# Side-chain substitutions in a nanobody designed against EthD

The target is the ethyl tert-butyl ether degradation protein EthD from Chloroflexota; the sequence used here may represent one domain of it.

Target sequence: MIVVSMFFPNTNQTKFDNIYYRNSHYKIVRNLLDPLGLVEIEMLAGVSDTSPETPPKYHAITNFKFKSIENVHNAFTQTAKTIIIDSQNFTNTKPLFQISEIIV

The site is a mostly helical surface that mixes hydrophobic, polar and charged side chains, and the binder is a nanobody (VHH) of 121 residues.

Starting nanobody: QVQLVESGGGLVQAGGSLRLSCAASGYTLDNYIVGWFRQAPGKEREGVAAMIIRDGTALYADSVKGRFTISRDKGKNTVYLQMDSLKPEDTATYYCAADDLNADYRSPRQWGQGTQVTVSS

Here is the predicted structure of the unmutated complex.
Amino acid sequence: MIVVSMFFPNTNQTKFDNIYYRNSHYKIVRNLLDPLGLVEIEMLAGVSDTSPETPPKYHAITNFKFKSIENVHNAFTQTAKTIIIDSQNFTNTKPLFQISEIIV
Amino acid sequence: QVQLVESGGGLVQAGGSLRLSCAASGYTLDNYIVGWFRQAPGKEREGVAAMIIRDGTALYADSVKGRFTISRDKGKNTVYLQMDSLKPEDTATYYCAADDLNADYRSPRQWGQGTQVTVSS
Repeated sequence: MIVVSMFFPNTNQTKFDNIYYRNSHYKIVRNLLDPLGLVEIEMLAGVSDTSPETPPKYHAITNFKFKSIENVHNAFTQTAKTIIIDSQNFTNTKPLFQISEIIV
Repeated sequence: QVQLVESGGGLVQAGGSLRLSCAASGYTLDNYIVGWFRQAPGKEREGVAAMIIRDGTALYADSVKGRFTISRDKGKNTVYLQMDSLKPEDTATYYCAADDLNADYRSPRQWGQGTQVTVSS
């Protein structure tokens, strides 16, 4: 099982529309990725650092779960530009990406 | 009441072509993303293609890329799936589904009744 993580950095200049992210962005990414092997999507809102007085390093994290790395490569080749362009509708941040394998 | 109706299915020889239609009534698809899905007997439903209707962005499953083309006619409020170079493994019931991009995240997709595609060898 493969996870693609999309991290939205949190800085003092971050602007982020949580309503658009939860509704419009969610529907766009789910529907684009469903035909491309998406198993599950998880959208996380940042709460804090491990020190509760310290703001979270990421305002939000989106995790996309796929069965295989081949599914991920095909999906990202077709959708990454669209997903990144849509991010401009809800945030001024540049997302960071990582591909990981679930080992437990 | 909003409805999606698929048509254009049928029996075709391997290597042949079919064009499926998904017509919406009761609303316009302008703010929707429309997908084509298929389900063969004993298999899970799988996504085939999707389109963001407003800008025409189209995506395809790897198994159909280069053979299938999704398109739209905004004037007829209809989405099409052109299926070329058909193979027996494309045999399935094909469904269209529409999802309102302006609705709450909990709003379900709207599904058509499905149309059968059978590809003989």

Residues are numbered sequentially along each chain, without an antibody numbering scheme. On the target, the site comprises helical residues between Tyr20 and Leu32, the loop residues Pro35 and Leu36, and further helical residues between Asn74 and Asn89. All structures and binding outcomes described here come from computation rather than measurement. Each design is compared with the parent sequence, meaning the best design up to that point.

## 1. Arg54 to Lys

Changing Arg54 to Lys in CDR2 leaves predicted binding about the same. Neither side chain holds a persistent contact with the target, and both are positively charged, so the interface apparently has little to gain or lose. The starting nanobody remains the parent sequence.

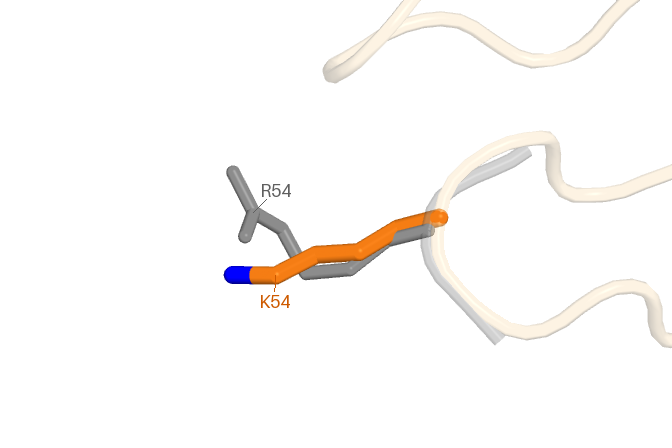
Arg54 to Lys, with the old side chain in gray and the new in orange; target residues, blue in these close-ups, are here too distant to be drawn. Dashes in these pictures mark polar contacts in a single prediction; some don't hold up in repeat predictions, and the text doesn't count them.

## 2. Ala58 to Ile and Ala103 to Tyr

Together, Ala58 to Ile in CDR2 and Ala103 to Tyr in CDR3 are predicted to weaken binding. Position 58 makes no lasting target contact in either form. Ala103 only grazes target Asn23 and Lys27, whereas Tyr103 forms a backbone hydrogen bond to Lys27.

Elsewhere, binder Arg54 gains a hydrogen bond to target Tyr20, but binder Ile33, Tyr60 and Asp62 lose their contacts with target Leu32, Gln78 and Asn74, respectively. The added bulk may shift the nanobody, although neither substitution can be blamed individually. Both are discarded.

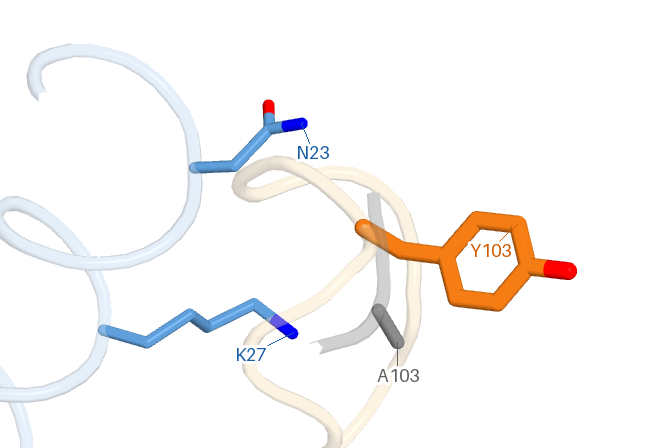
Ala103 to Tyr, beside target Asn23 and Lys27.

## 3. Ala50 to Thr

With Ala50 changed to Thr in CDR2, the nanobody is expected to be a much stronger binder. Alanine scarcely reaches target Asn31 and Pro35, while the larger threonine rests against Asn31, probably filling space with a group that suits a polar neighbour.

Binder Ser107 also gains a hydrogen bond to target Lys27, and binder Arg109 is no longer near the similarly charged target Arg30, though binder Asp62 loses contact with target Asn74. This design becomes the parent sequence.

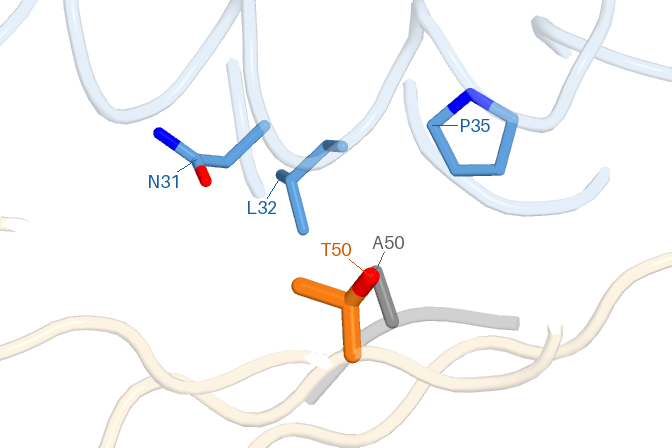
Ala50 to Thr, with target Asn31, Leu32 and Pro35.

## 4. Leu59 to Ile

The CDR2 substitution Leu59 to Ile is predicted to strengthen binding. In the parent sequence, leucine lies against target Leu32, Gln78 and Thr79. Isoleucine keeps Leu32 and Gln78 but exchanges Thr79 for Pro35 and Leu36. Because the two side chains are isomers, the benefit probably comes from shape: branching nearer the backbone seems to fit this hydrophobic patch better. Ile59 is carried forward, even though binder Arg109 again approaches target Arg30.

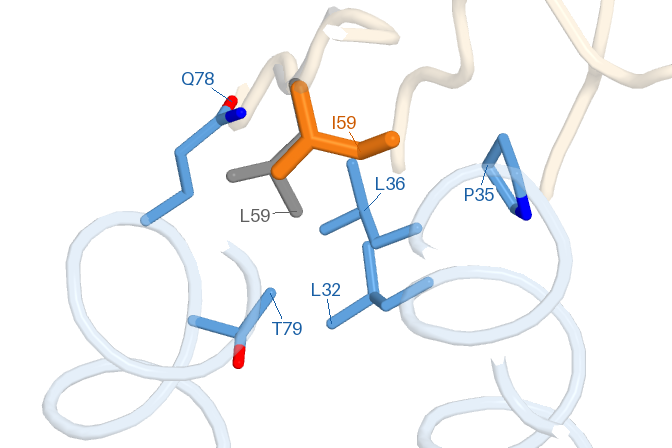
Leu59 to Ile, among target Leu32, Pro35, Leu36, Gln78 and Thr79.

## 5. Ile59 to Leu and Ser107 to Lys

Combining Ile59 to Leu in CDR2 with Ser107 to Lys in CDR3 makes the nanobody less likely to bind, by the model. Leu59 recovers target Thr79 at the expense of Pro35 and Leu36, while either residue at 107 only brushes target Lys27 in this comparison. Binder Tyr60 loses its backbone hydrogen bond to target Gln78, though binder Arg54 and Ala103 gain hydrogen bonds to target Tyr20 and Lys27, respectively.

Design 4 suggests that the return to leucine contributes to the decline, but the effect of Lys107 is unresolved. Neither is kept.

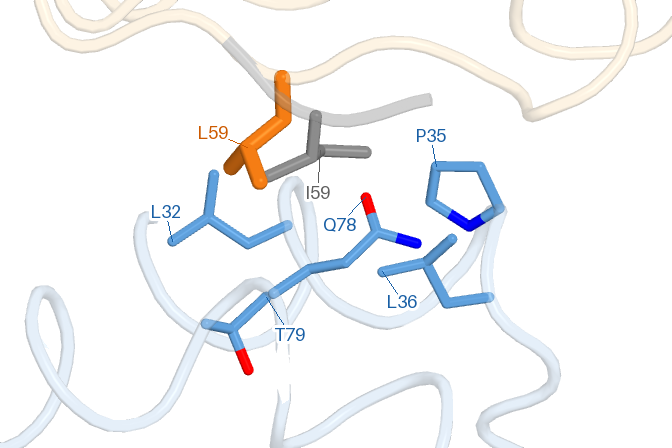
Ile59 to Leu, with target Leu32, Pro35, Leu36, Gln78 and Thr79.

## 6. Asp104 to Met

A weaker binder is expected when Asp104 in CDR3 is changed to Met. Both residues make only marginal contact with target Asn23 and Lys27, so the contacts do not explain the result. A negative charge near Lys27 may be useful, or methionine may be poorly suited to an exposed position. Asp104 is retained.

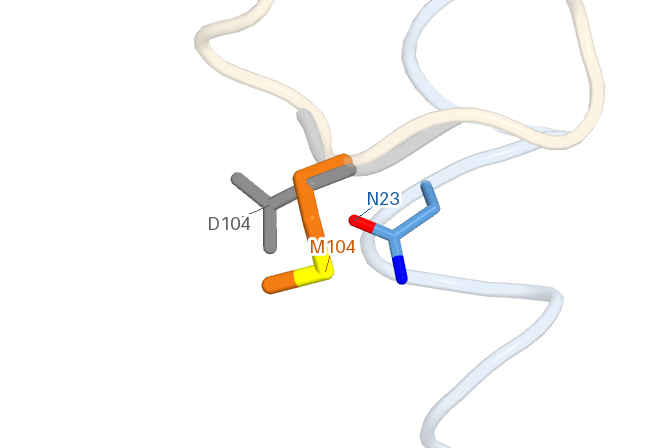
Asp104 to Met, near target Asn23.

## 7. Thr57 to His

Thr57 to His, in CDR2, has no appreciable effect on predicted binding. Threonine sits against target Thr82. Histidine keeps that contact, reaches target Leu32, and forms hydrogen bonds to Thr82 and the backbone of Gln78. Binder Ile52 also meets target Ile28, and binder Arg54 engages target Tyr20 and Asp86.

These additions bring no evident advantage, perhaps because polar groups must give up water to form their new bonds. The parent sequence keeps Thr57.

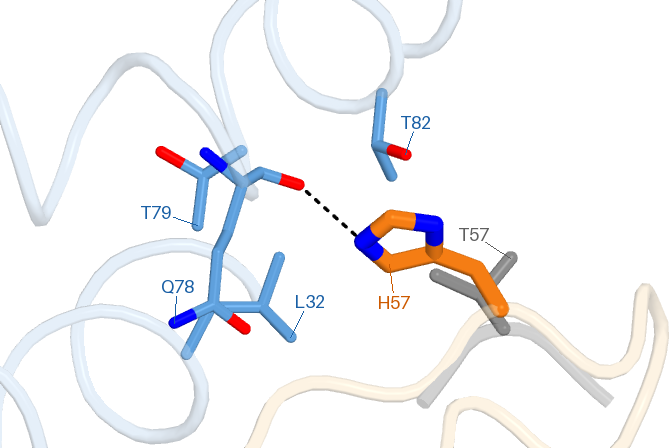
Thr57 to His, with target Leu32, Gln78, Thr79 and Thr82.

## 8. Tyr105 to Phe

After the CDR3 substitution Tyr105 to Phe, the nanobody is about as likely to bind, by the model. Either ring lies against target Arg22 and Tyr26, and the backbone hydrogen bond to target Asn23 persists. The tyrosine hydroxyl therefore appears dispensable, but removing it offers no gain, and Tyr105 stays.

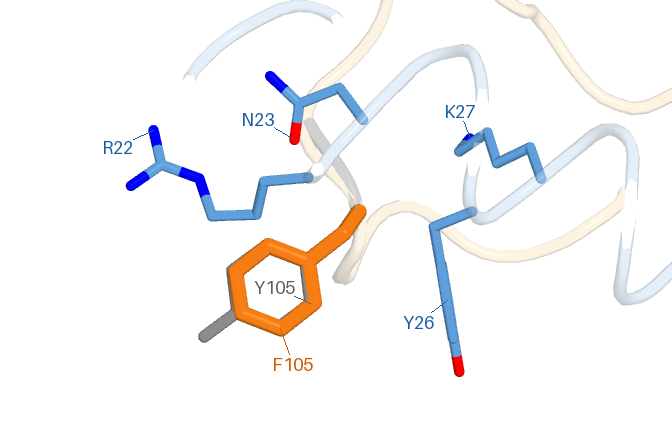
Tyr105 to Phe, beside target Arg22, Asn23, Tyr26 and Lys27.

## 9. Ile33 to Leu

In CDR1, Ile33 to Leu is predicted to weaken binding. Isoleucine contacts target Asn31 and Leu32, whereas leucine contacts Ile28 and Asn31. Binder Thr50 gains a hydrogen bond to the backbone of target Asn31, and binder Leu101 loses its packing against target Lys27. These exchanges do not single out a cause, although the position may prefer a β-branched side chain, one that forks next to the backbone. The substitution is dropped.

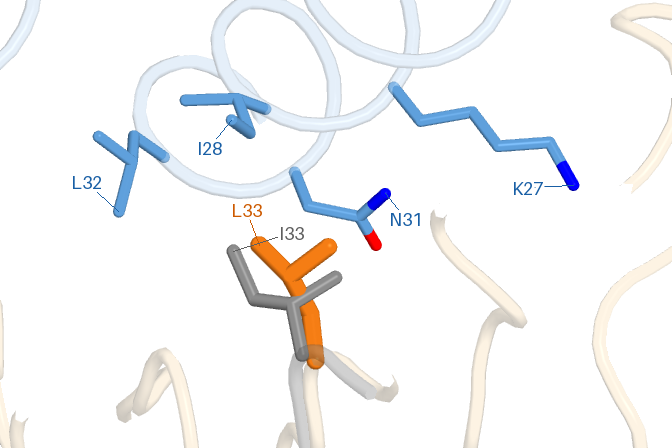
Ile33 to Leu, facing target Lys27, Ile28, Asn31 and Leu32.

## 10. Tyr105 to Glu

Changing Tyr105 to Glu in CDR3 is expected to give a much weaker binder. Glutamate still touches target Arg22 and Tyr26, preserves the backbone hydrogen bond to Asn23, and even adds a salt bridge with Arg22. Since phenylalanine is tolerated here, the likely requirement is a broad aromatic surface, which a salt bridge does not replace. The parent sequence is unchanged.

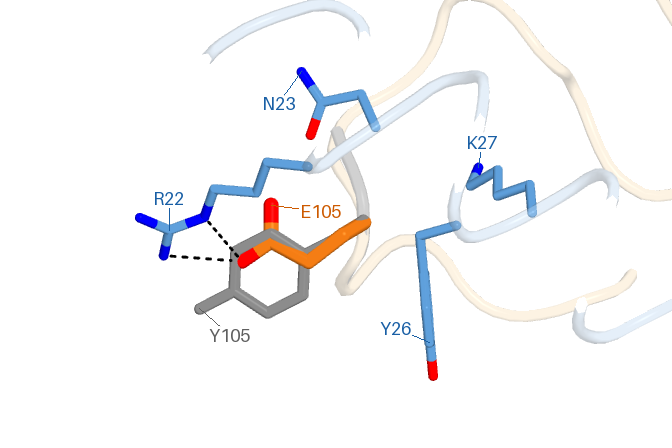
Tyr105 to Glu, with target Arg22, Asn23, Tyr26 and Lys27.

## 11. Leu101 to Pro

Predicted binding holds roughly steady when Leu101 in CDR3 becomes Pro. Proline maintains backbone hydrogen bonding to target Ser24 but lacks leucine's contacts with Lys27 and Ile28.

Binder Ile33 moves from target Leu32 to Ile28, binder Phe37 meets target Asp34, and binder Thr50 bonds to the backbone of target Asn31. Meanwhile, binder Thr57 and Ile59 release target Thr82 and Pro35, respectively. The gains and losses plausibly cancel, and Leu101 is retained.

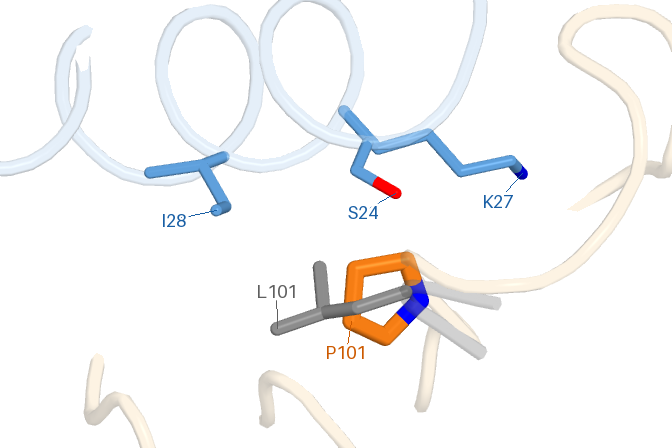
Leu101 to Pro, near target Ser24, Lys27 and Ile28.

## 12. Ile33 to Val and Arg109 to Lys

Pairing Ile33 to Val in CDR1 with Arg109 to Lys in CDR3 makes the nanobody more likely to bind, by the model. Valine, smaller but still β-branched, keeps target Asn31 and gives up Leu32. Lysine retains the hydrogen bond to target Asn31, while losing both arginine's salt bridge with target Asp34 and its proximity to target Arg30. Binder Arg54 gains a hydrogen bond to target Tyr20 and a salt bridge with Asp86.

Reduced charge repulsion or an easier fit at position 33 could be responsible, but their effects cannot be separated. Both substitutions enter the parent sequence.

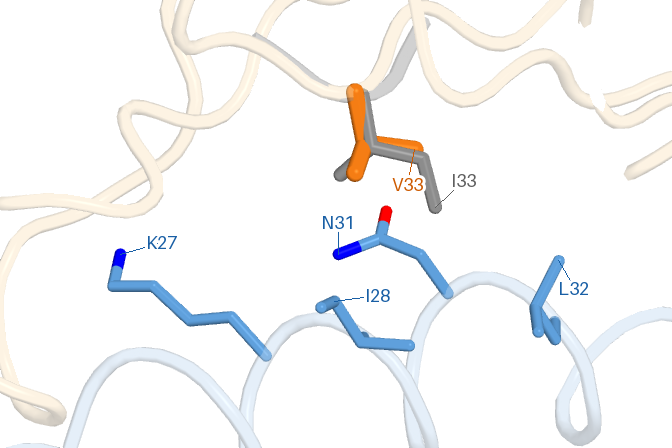
Ile33 to Val, facing target Lys27, Ile28, Asn31 and Leu32.

## 13. Asp100 to Arg and Arg106 to Glu

The CDR3 substitutions Asp100 to Arg and Arg106 to Glu yield a binder of similar expected strength. Asp100 only skims target Lys27, whereas Arg100 forms a backbone hydrogen bond to it, and binder Ile52 gains contact with target Ile28. Neither residue at 106 engages the target consistently. The two reversals preserve net charge and involve side chains largely outside the interface, which may explain their joint tolerance. Neither is adopted.

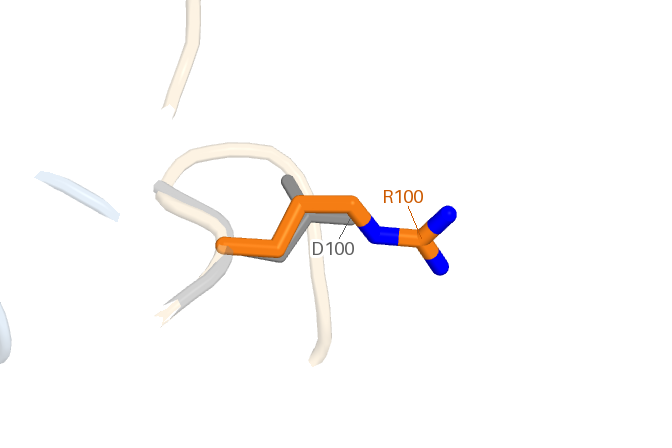
Asp100 to Arg, with no target residue near enough to be drawn.

## 14. Arg54 to Lys

Applied to the current parent sequence, Arg54 to Lys in CDR2 makes little difference to predicted binding. Unlike in design 1, arginine now has a hydrogen bond to target Tyr20 and a salt bridge with Asp86, and lysine sustains neither. These interactions thus appear to contribute little, as is common for polar contacts accessible to water. Arg54 stays.

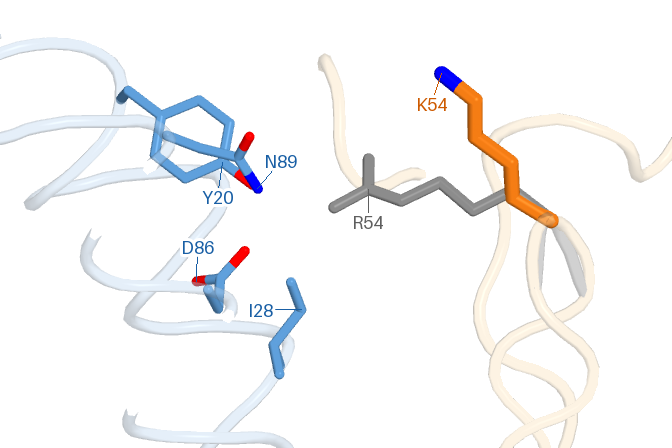
Arg54 to Lys, with target Tyr20, Ile28, Asp86 and Asn89.

## 15. Asp99 to Gln

Asp99 to Gln, in CDR3, is predicted neither to strengthen nor to weaken binding appreciably. Glutamine preserves the packing against target Lys27 and the hydrogen bond to Asn31, but its neutral amide cannot form the salt bridge with Lys27. Hydrogen bonding to that lysine passes from binder Ser107 to the backbones of binder Leu101 and Ala103, which may compensate, and binder Lys109 loses its bond to target Asn31. Asp99 is retained.

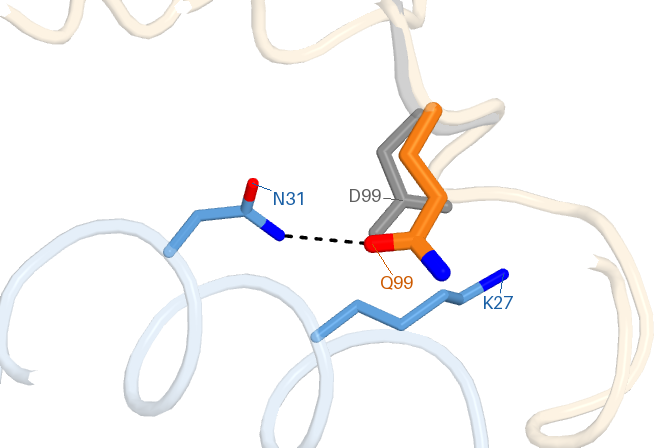
Asp99 to Gln, beside target Lys27 and Asn31.

## 16. Ile59 to Asn

With Ile59 changed to Asn in CDR2, the nanobody is expected to be a weaker binder. Asparagine keeps target Leu32 but loses Pro35, Leu36 and Gln78, suggesting that a polar amide covers this largely hydrophobic patch poorly. Backbone hydrogen bonds from binder Tyr60 to target Gln78 and from binder Ser107 to target Lys27 also disappear, although binder Asp104 gains one to Lys27. The parent sequence keeps Ile59.

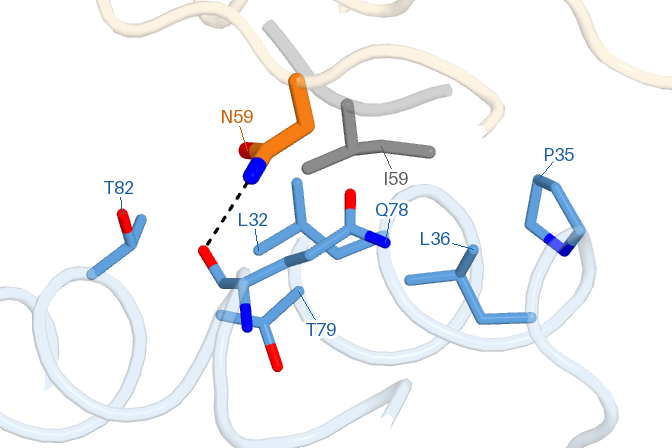
Ile59 to Asn, among target Leu32, Pro35, Leu36, Gln78, Thr79 and Thr82.

## The best design and the preferences of the site

Design 12 is the best overall and is predicted to bind much more strongly than the starting nanobody, with a confidently modelled interface. It carries Ile33 to Val, Ala50 to Thr, Leu59 to Ile and Arg109 to Lys.

Final nanobody: QVQLVESGGGLVQAGGSLRLSCAASGYTLDNYVVGWFRQAPGKEREGVATMIIRDGTAIYADSVKGRFTISRDKGKNTVYLQMDSLKPEDTATYYCAADDLNADYRSPKQWGQGTQVTVSS

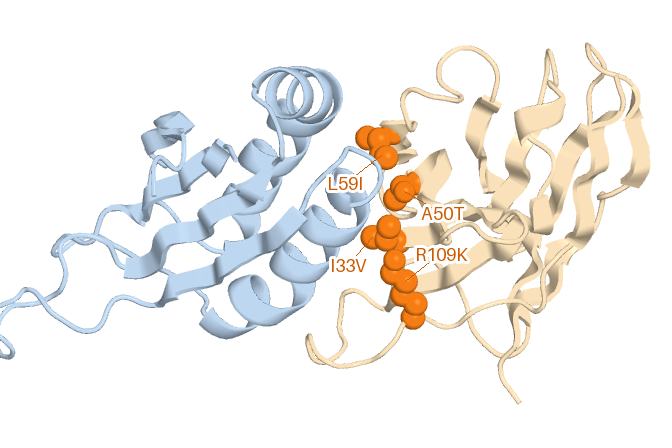
The final complex, with the target in pale blue, the binder in pale orange, and side chains that differ from the start as orange spheres.

The predictions most clearly favor threonine at binder position 50, against target Asn31; isoleucine at 59, against target Leu32, Pro35, Leu36 and Gln78; and an aromatic ring at 105, against target Arg22 and Tyr26. Binder Val33 and Lys109, which both meet target Asn31, are favored as a pair. Binder Asp99, Leu101 and Ser107 surround target Lys27, although glutamine at 99 or proline at 101 is tolerated, and additional polar contacts from positions 54 and 57 bring little.

The binder substitutions to avoid, according to the model, are leucine at 33, asparagine or leucine at 59, methionine at 104 and especially glutamate at 105. Overall, the predictions for this surface favor closely fitting side chains and preserved hydrophobic and aromatic packing over additional salt bridges.